Interviewer: The target is an archaeal DNA-binding protein: MKELNFLKKLKRKRVIDLVESSEEMKLSYLTKAENCLKSAKILFQSQLYENSTSEAYYCMYNSLLSLLFKIGIKSENHSASIILFGRLFEDKELLKILSWVKEERVDKQYYVETQQIVKVTKESCDEMIIKAEDFLLKMKLIISELNNEKISSARKDFNELVG

The starting minibinder is: NKNYTPMERDLAEFGDLIREFFEEAREDGEDMGEVAEDIRIVLEYLGDDSLEFARDYFAEQGFQELADIVQEVLDAR

Modelled complex:
Amino acid sequence: MKELNFLKKLKRKRVIDLVESSEEMKLSYLTKAENCLKSAKILFQSQLYENSTSEAYYCMYNSLLSLLFKIGIKSENHSASIILFGRLFEDKELLKILSWVKEERVDKQYYVETQQIVKVTKESCDEMIIKAEDFLLKMKLIISELNNEKISSARKDFNELVG
Amino acid sequence: NKNYTPMERDLAEFGDLIREFFEEAREDGEDMGEVAEDIRIVLEYLGDDSLEFARDYFAEQGFQELADIVQEVLDAR
Repeated sequence: MKELNFLKKLKRKRVIDLVESSEEMKLSYLTKAENCLKSAKILFQSQLYENSTSEAYYCMYNSLLSLLFKIGIKSENHSASIILFGRLFEDKELLKILSWVKEERVDKQYYVETQQIVKVTKESCDEMIIKAEDFLLKMKLIISELNNEKISSARKDFNELVG
Repeated sequence: NKNYTPMERDLAEFGDLIREFFEEAREDGEDMGEVAEDIRIVLEYLGDDSLEFARDYFAEQGFQELADIVQEVLDAR
């Protein structure tokens, strides 16, 4: 695995790091991910689309953290976690879901009304929930297939990536 | 000073890490072409909206060289 000097810097700053592999933390974050998906669906039915979209995102992100804690990787930055996933697992479909959000998800615009009107639509929110549910299912499968050999291999790959 | 959402705050922090990496590498006399390439690889993991935020963030902070690198990644898409 080719090292990435930026990630080496992140490890030196303790933004990312190896920690003890934890089944307890894995389960905790998987539960959080499940709860976020449930919340997103409830908020959607209540027409609270901005909050629903946020919960759908955190469903996906918490499931990613569940995977990382099962391996024994700590990360304090969402973007760093996504990069680690892409480099360690090379899953292009899941990475695409994580790496960018379709234009219809507009909550990244500034809240100040100095430009175009910014809104989350029912349709973009529904798409986000569908993606979050699919992402969670696929992530659960990846997590369930981790054994000690795969965990050890992923930890070795992390060390090679951060040099 | 802006009221960032949690995701925007994460991106601003990520941008600050990129800037520190870039500036430290320059001070250490590293090959800035290679450093820029490392940064482009990292930026490829961000979606278009995140890249637009990072570009604008860098420009607002006076780091036009980094803003230009982000724009190059956007332009390549």

Designer: All structures and binding effects here are computed predictions, not measurements.

Interviewer: What does N1S do? Binder Asn1 sits in a loop with no stable target contact.

Designer: Predicted binding is essentially unchanged. Serine finds no lasting partner either, and the starting design stays.

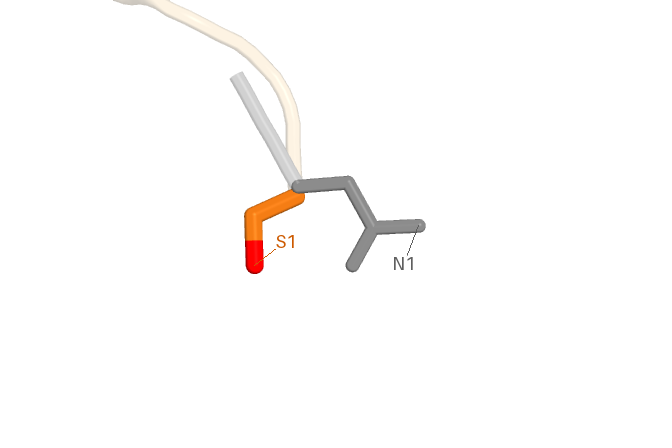
N1S, with the old side chain gray and the new orange; target residues, blue in close-ups, are too distant to appear. Here and below, any dashes link polar atoms that lie close in one sampled model; the text counts only contacts that most of the models share.

Interviewer: And E20Y with Y45K? Glu20 in binder helix 1 forms a salt bridge with target Lys13, while Tyr45 in helix 2 rests against target Ile83, Arg87 and Leu95.

Designer: Predicted binding is much weaker, so both are dropped. The mutant cannot be placed reliably on the target. Losing the salt bridge, the aromatic packing or both could be responsible.

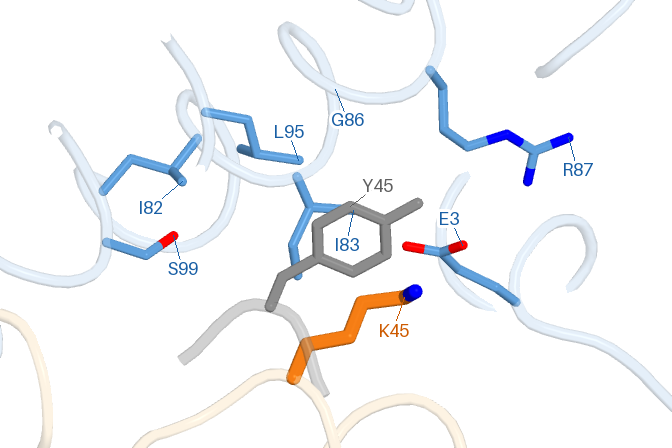
Y45K, with target Ile83, Arg87 and Leu95.

Interviewer: What about D10L? Binder Asp10, in helix 1, touches target His78 and hydrogen-bonds to Asn77 and the backbone of His78 and Ser79.

Designer: It is predicted to destabilize the complex, so Asp10 stays. Leucine keeps only the His78 contact, and its inability to accept hydrogen bonds probably explains the loss.

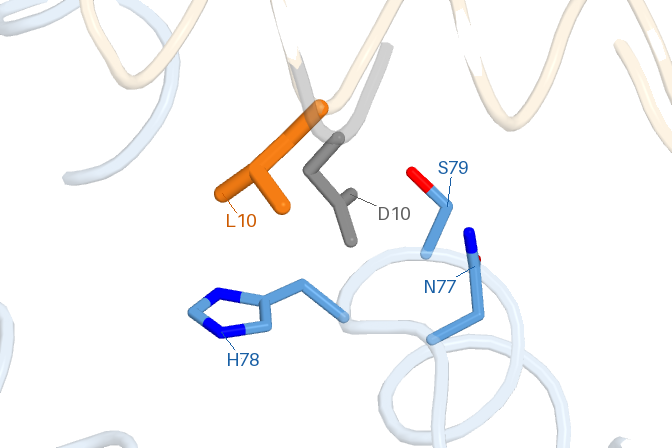
D10L, with target Asn77, His78 and Ser79.

Interviewer: Binder Leu17, in helix 1, lies against target Phe6, Leu10, Lys13 and Val15. How does L17Y fare?

Designer: Predicted binding is stronger, making this the best design so far. Tyrosine meets the same residues and may fill this largely nonpolar patch better. Binder Met7, Glu13 and Glu24 also gain contacts with target His78, Asn77 and Arg12, respectively.

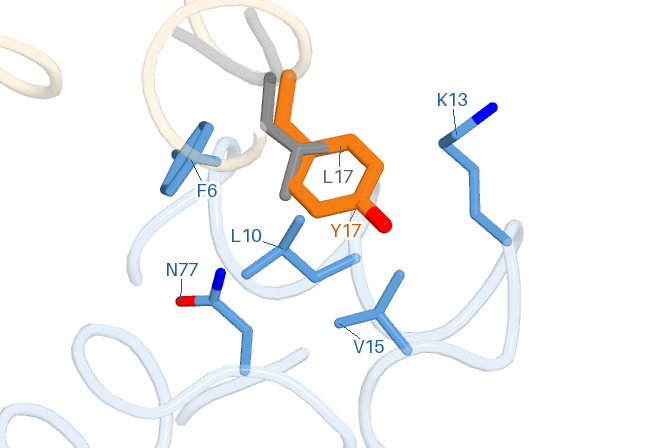
L17Y, with target Phe6, Leu10, Lys13 and Val15.

Interviewer: And E8D? Glu8, in binder helix 1, has no consistent target partner.

Designer: Predicted binding is about the same, so Glu8 stays. Aspartate forms a salt bridge with target Arg105, perhaps too exposed to water to add much.

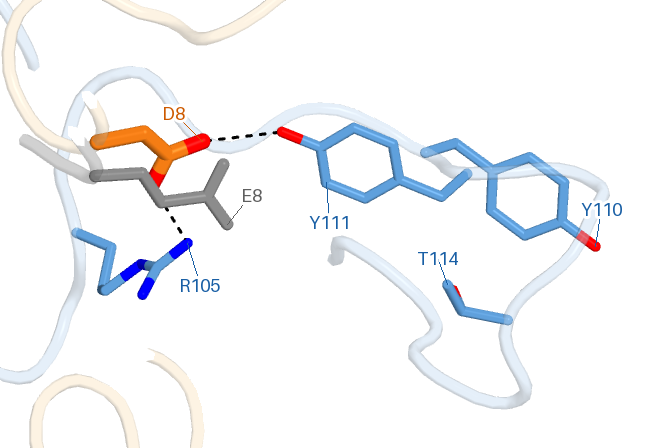
E8D, with target Arg105, Tyr110 and Tyr111.

Interviewer: What does D10L do alongside Tyr17? Binder Asp10 now holds target Asn77, His78 and Ser79, plus Lys102 through a salt bridge.

Designer: Predicted binding is much weaker, and the change is discarded. Leucine touches only His78, and the binder shifts. The carboxylate's polar network seems to anchor it.

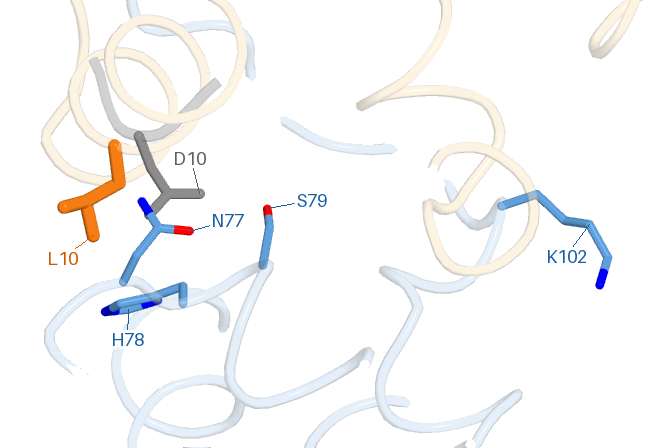
D10L, with target Asn77, His78, Ser79 and Lys102.

Interviewer: How about F21E with I41L? Phe21 in binder helix 1 covers target Asn5, Phe6 and Lys9; Ile41 in helix 2 touches target Leu4.

Designer: The pair is predicted to destabilize the complex greatly and is dropped. Leu41 still meets target Leu4, while Glu21 keeps target Phe6 and Lys9 but loses Asn5. A charge against Phe6 may be costly, though neither change is tested alone.

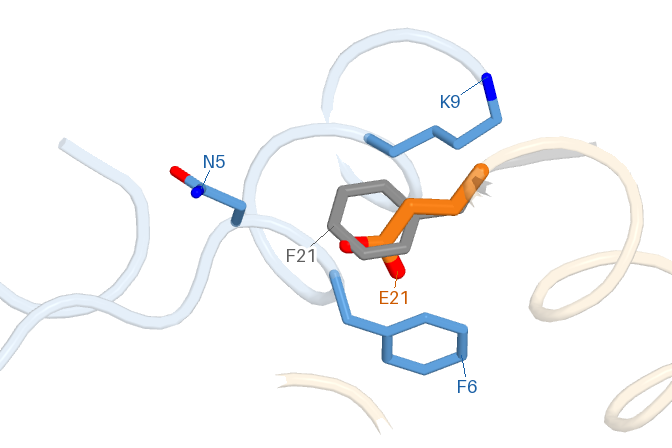
F21E, with target Asn5, Phe6 and Lys9.

Interviewer: Binder Phe14, in helix 1, contacts target Phe6, Asn77, Ser79 and Ile83. What happens with F14L?

Designer: It is predicted to stabilize the complex and is carried forward. Leucine keeps only Phe6 and Ser79, but binder Asp10, Leu11 and Glu20 add contacts with target Asn77, Lys102 and Lys9, while a few others disappear. A smaller side chain may let the helix settle better.

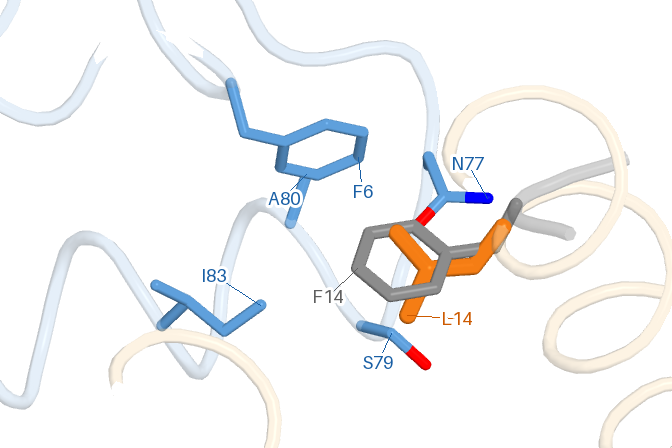
F14L, with target Phe6, Asn77, Ser79 and Ile83.

Interviewer: And T5N with E44S? Neither binder residue, Thr5 in a loop or Glu44 in helix 2, steadily contacts the target at this stage.

Designer: Predicted binding is stronger, so both join the best design so far. Binder Asn5 meets target Asp107 and Lys108, while Ser44 stays unengaged. Binder Tyr45 gains a hydrogen bond to target Arg87, and binder Leu46 reaches target Ser79 and Ile83. These contacts may help, but the credit cannot be divided between the changes.

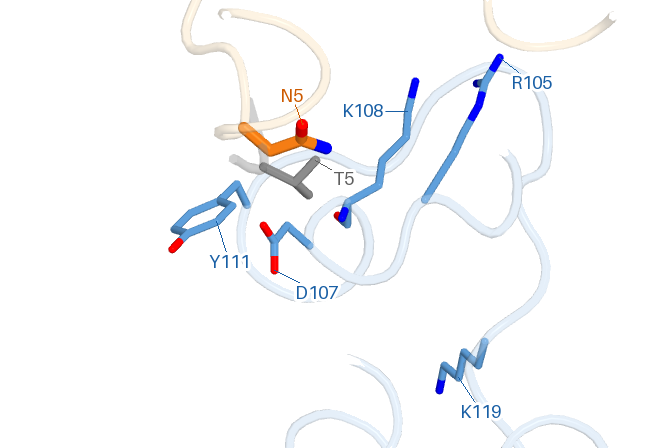
T5N, with target Asp107, Lys108 and Tyr111.

Interviewer: What of D38Y with D49S? Asp38 in binder helix 2 touches target Leu4 and Asn5 and hydrogen-bonds to the backbone of Asn5 and Phe6. Asp49 in helix 3 contacts target Glu103 and Arg105.

Designer: This mutant's predicted binding is much weaker, so neither is kept. Tyr38 retains the bond to target Phe6 but not Asn5, and Ser49 makes a backbone hydrogen bond with target Glu103. The binder shifts, losing other helix 2 contacts. A loosened anchor at 38 is plausible, though D49S may contribute.

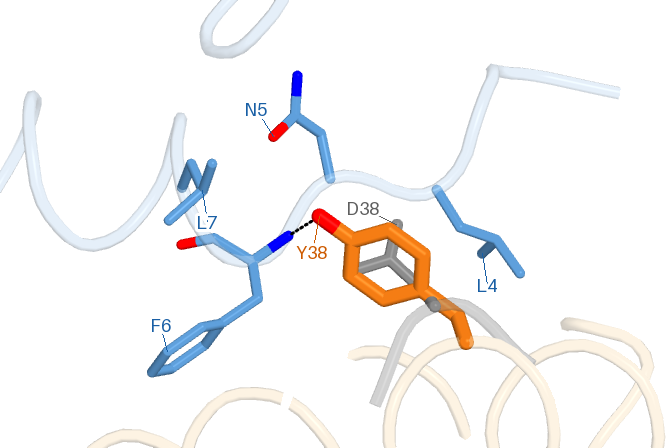
D38Y, with target Leu4, Asn5 and Phe6.

Interviewer: Binder Leu14 touches target Phe6 and Ser79. What does L14M do?

Designer: Predicted binding hardly moves, and Leu14 stays. Methionine keeps both contacts and adds target Ala80. Either aliphatic side chain seems to fit.

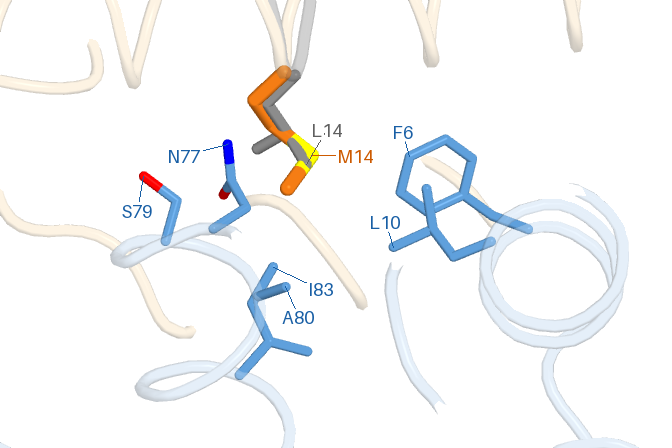
L14M, with target Phe6, Ser79 and Ala80.

Interviewer: And P6Y? Pro6, in binder helix 1, only grazes target Asp107.

Designer: Predicted stability is similar, so Pro6 remains. Tyrosine lies against target Tyr57 and Tyr58; the contacts do not explain why that brings no gain.

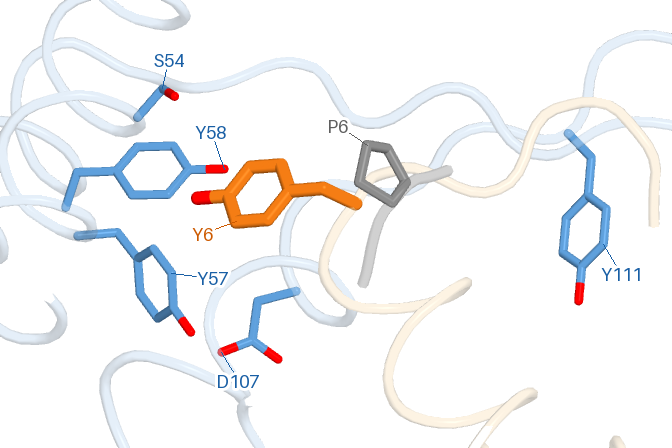
P6Y, with target Tyr57, Tyr58 and Asp107.

Interviewer: How about M7W with F21I? Binder Met7, in helix 1, touches target Tyr57, and binder Phe21 still covers target Asn5, Phe6 and Lys9.

Designer: Together they are predicted to destabilize the complex and are set aside. Trp7 meets target Asp107 and Lys108 instead, and Ile21 loses target Asn5. The binder shifts, gaining salt bridges, but its Tyr17 leaves target Phe6 and Lys13. Either added bulk at 7 or the missing ring at 21 could disturb the packing.

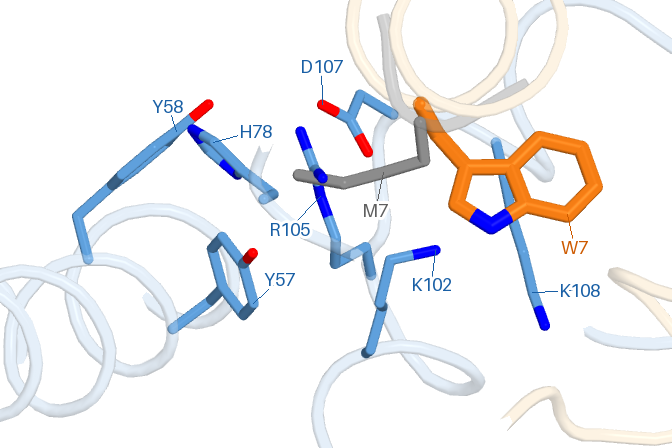
M7W, with target Tyr57, Asp107 and Lys108.

Interviewer: And D38T with D56E? Binder Asp38 holds the target backbone at Asn5 and Phe6; Asp56, in binder helix 3, has no regular target partner.

Designer: Predicted binding is much weaker, so both are dropped. Thr38 bonds to the backbone of target Lys2 instead, Glu56 pairs with target Arg105, and the binder moves. Losing the grip at 38 is again a likely cause, though not isolated.

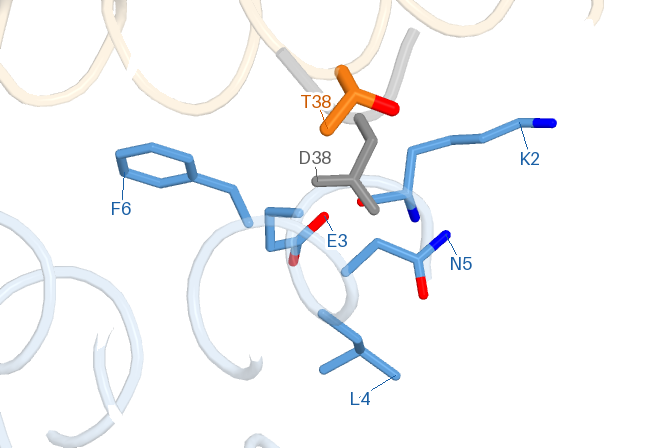
D38T, with target Lys2, Asn5 and Phe6.

Interviewer: What about M7Q with G47S? Binder Met7 rests on target Tyr57, while Gly47, in a binder loop, just brushes target Ser99 and Glu103.

Designer: Predicted binding is about level, and neither is adopted. Gln7 keeps target Tyr57 and adds Val101, while Ser47 hydrogen-bonds to the backbone of target Ser99. Binder Leu46 loses target Ser79, so gains and losses may cancel.

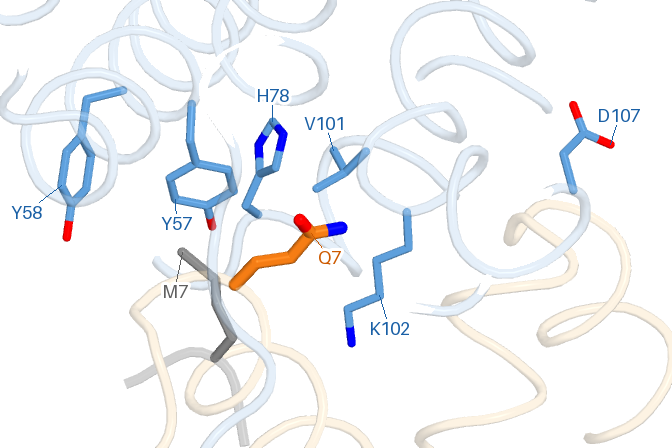
M7Q, with target Tyr57 and Val101.

Interviewer: What does D38E do, given binder Asp38's contacts with target Leu4, Asn5 and Phe6?

Designer: It leaves predicted binding essentially unchanged, so Asp38 stays. Glutamate reproduces the packing and both backbone hydrogen bonds, suggesting that the carboxylate matters more than side-chain length.

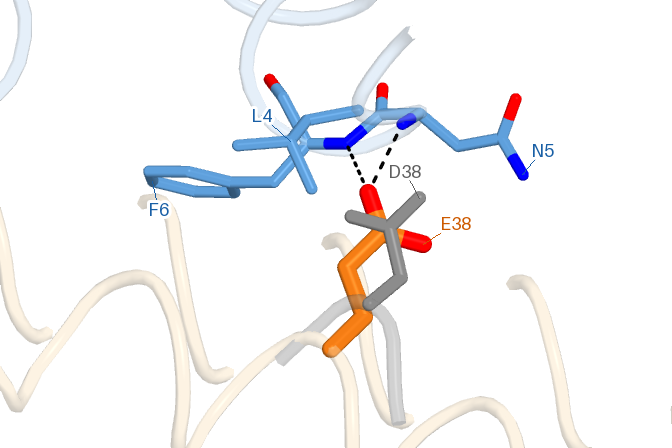
D38E, with target Leu4, Asn5 and Phe6.

Interviewer: Which design is best overall?

Designer: The one carrying T5N, F14L, L17Y and E44S. Its interface is confidently modelled, and its predicted binding is much stronger than at the start: NKNYNPMERDLAELGDYIREFFEEAREDGEDMGEVAEDIRIVLSYLGDDSLEFARDYFAEQGFQELADIVQEVLDAR

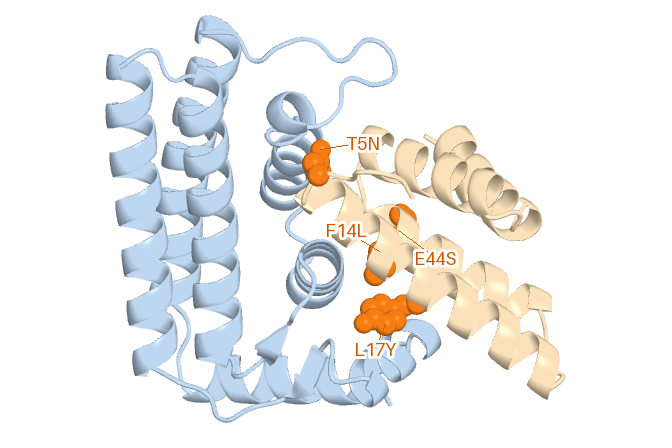
The final complex, with the target pale blue, the binder pale orange and the changed side chains as orange spheres.

Interviewer: What does this target want from a binder?

Designer: The predictions favor nonpolar packing around target Phe6, flanked by two acidic anchors. Binder Asp10 engages target Asn77, His78, Ser79 and Lys102, while aspartate or glutamate at binder position 38 holds the target backbone at Asn5 and Phe6. Both sites lie where a target helix begins, and free backbone amides there suit a carboxylate.

Between the anchors, the predictions favor tyrosine at binder position 17 and leucine or methionine at 14. Binder Phe21, Tyr45 and Glu20 also look worth keeping, although that evidence comes from paired changes. They argue against removing either carboxylate and, less certainly, against putting charges at 21 or 45 or tryptophan at 7. Extra contacts at the edge often add nothing, so they are a poor trade for the anchors or the central packing.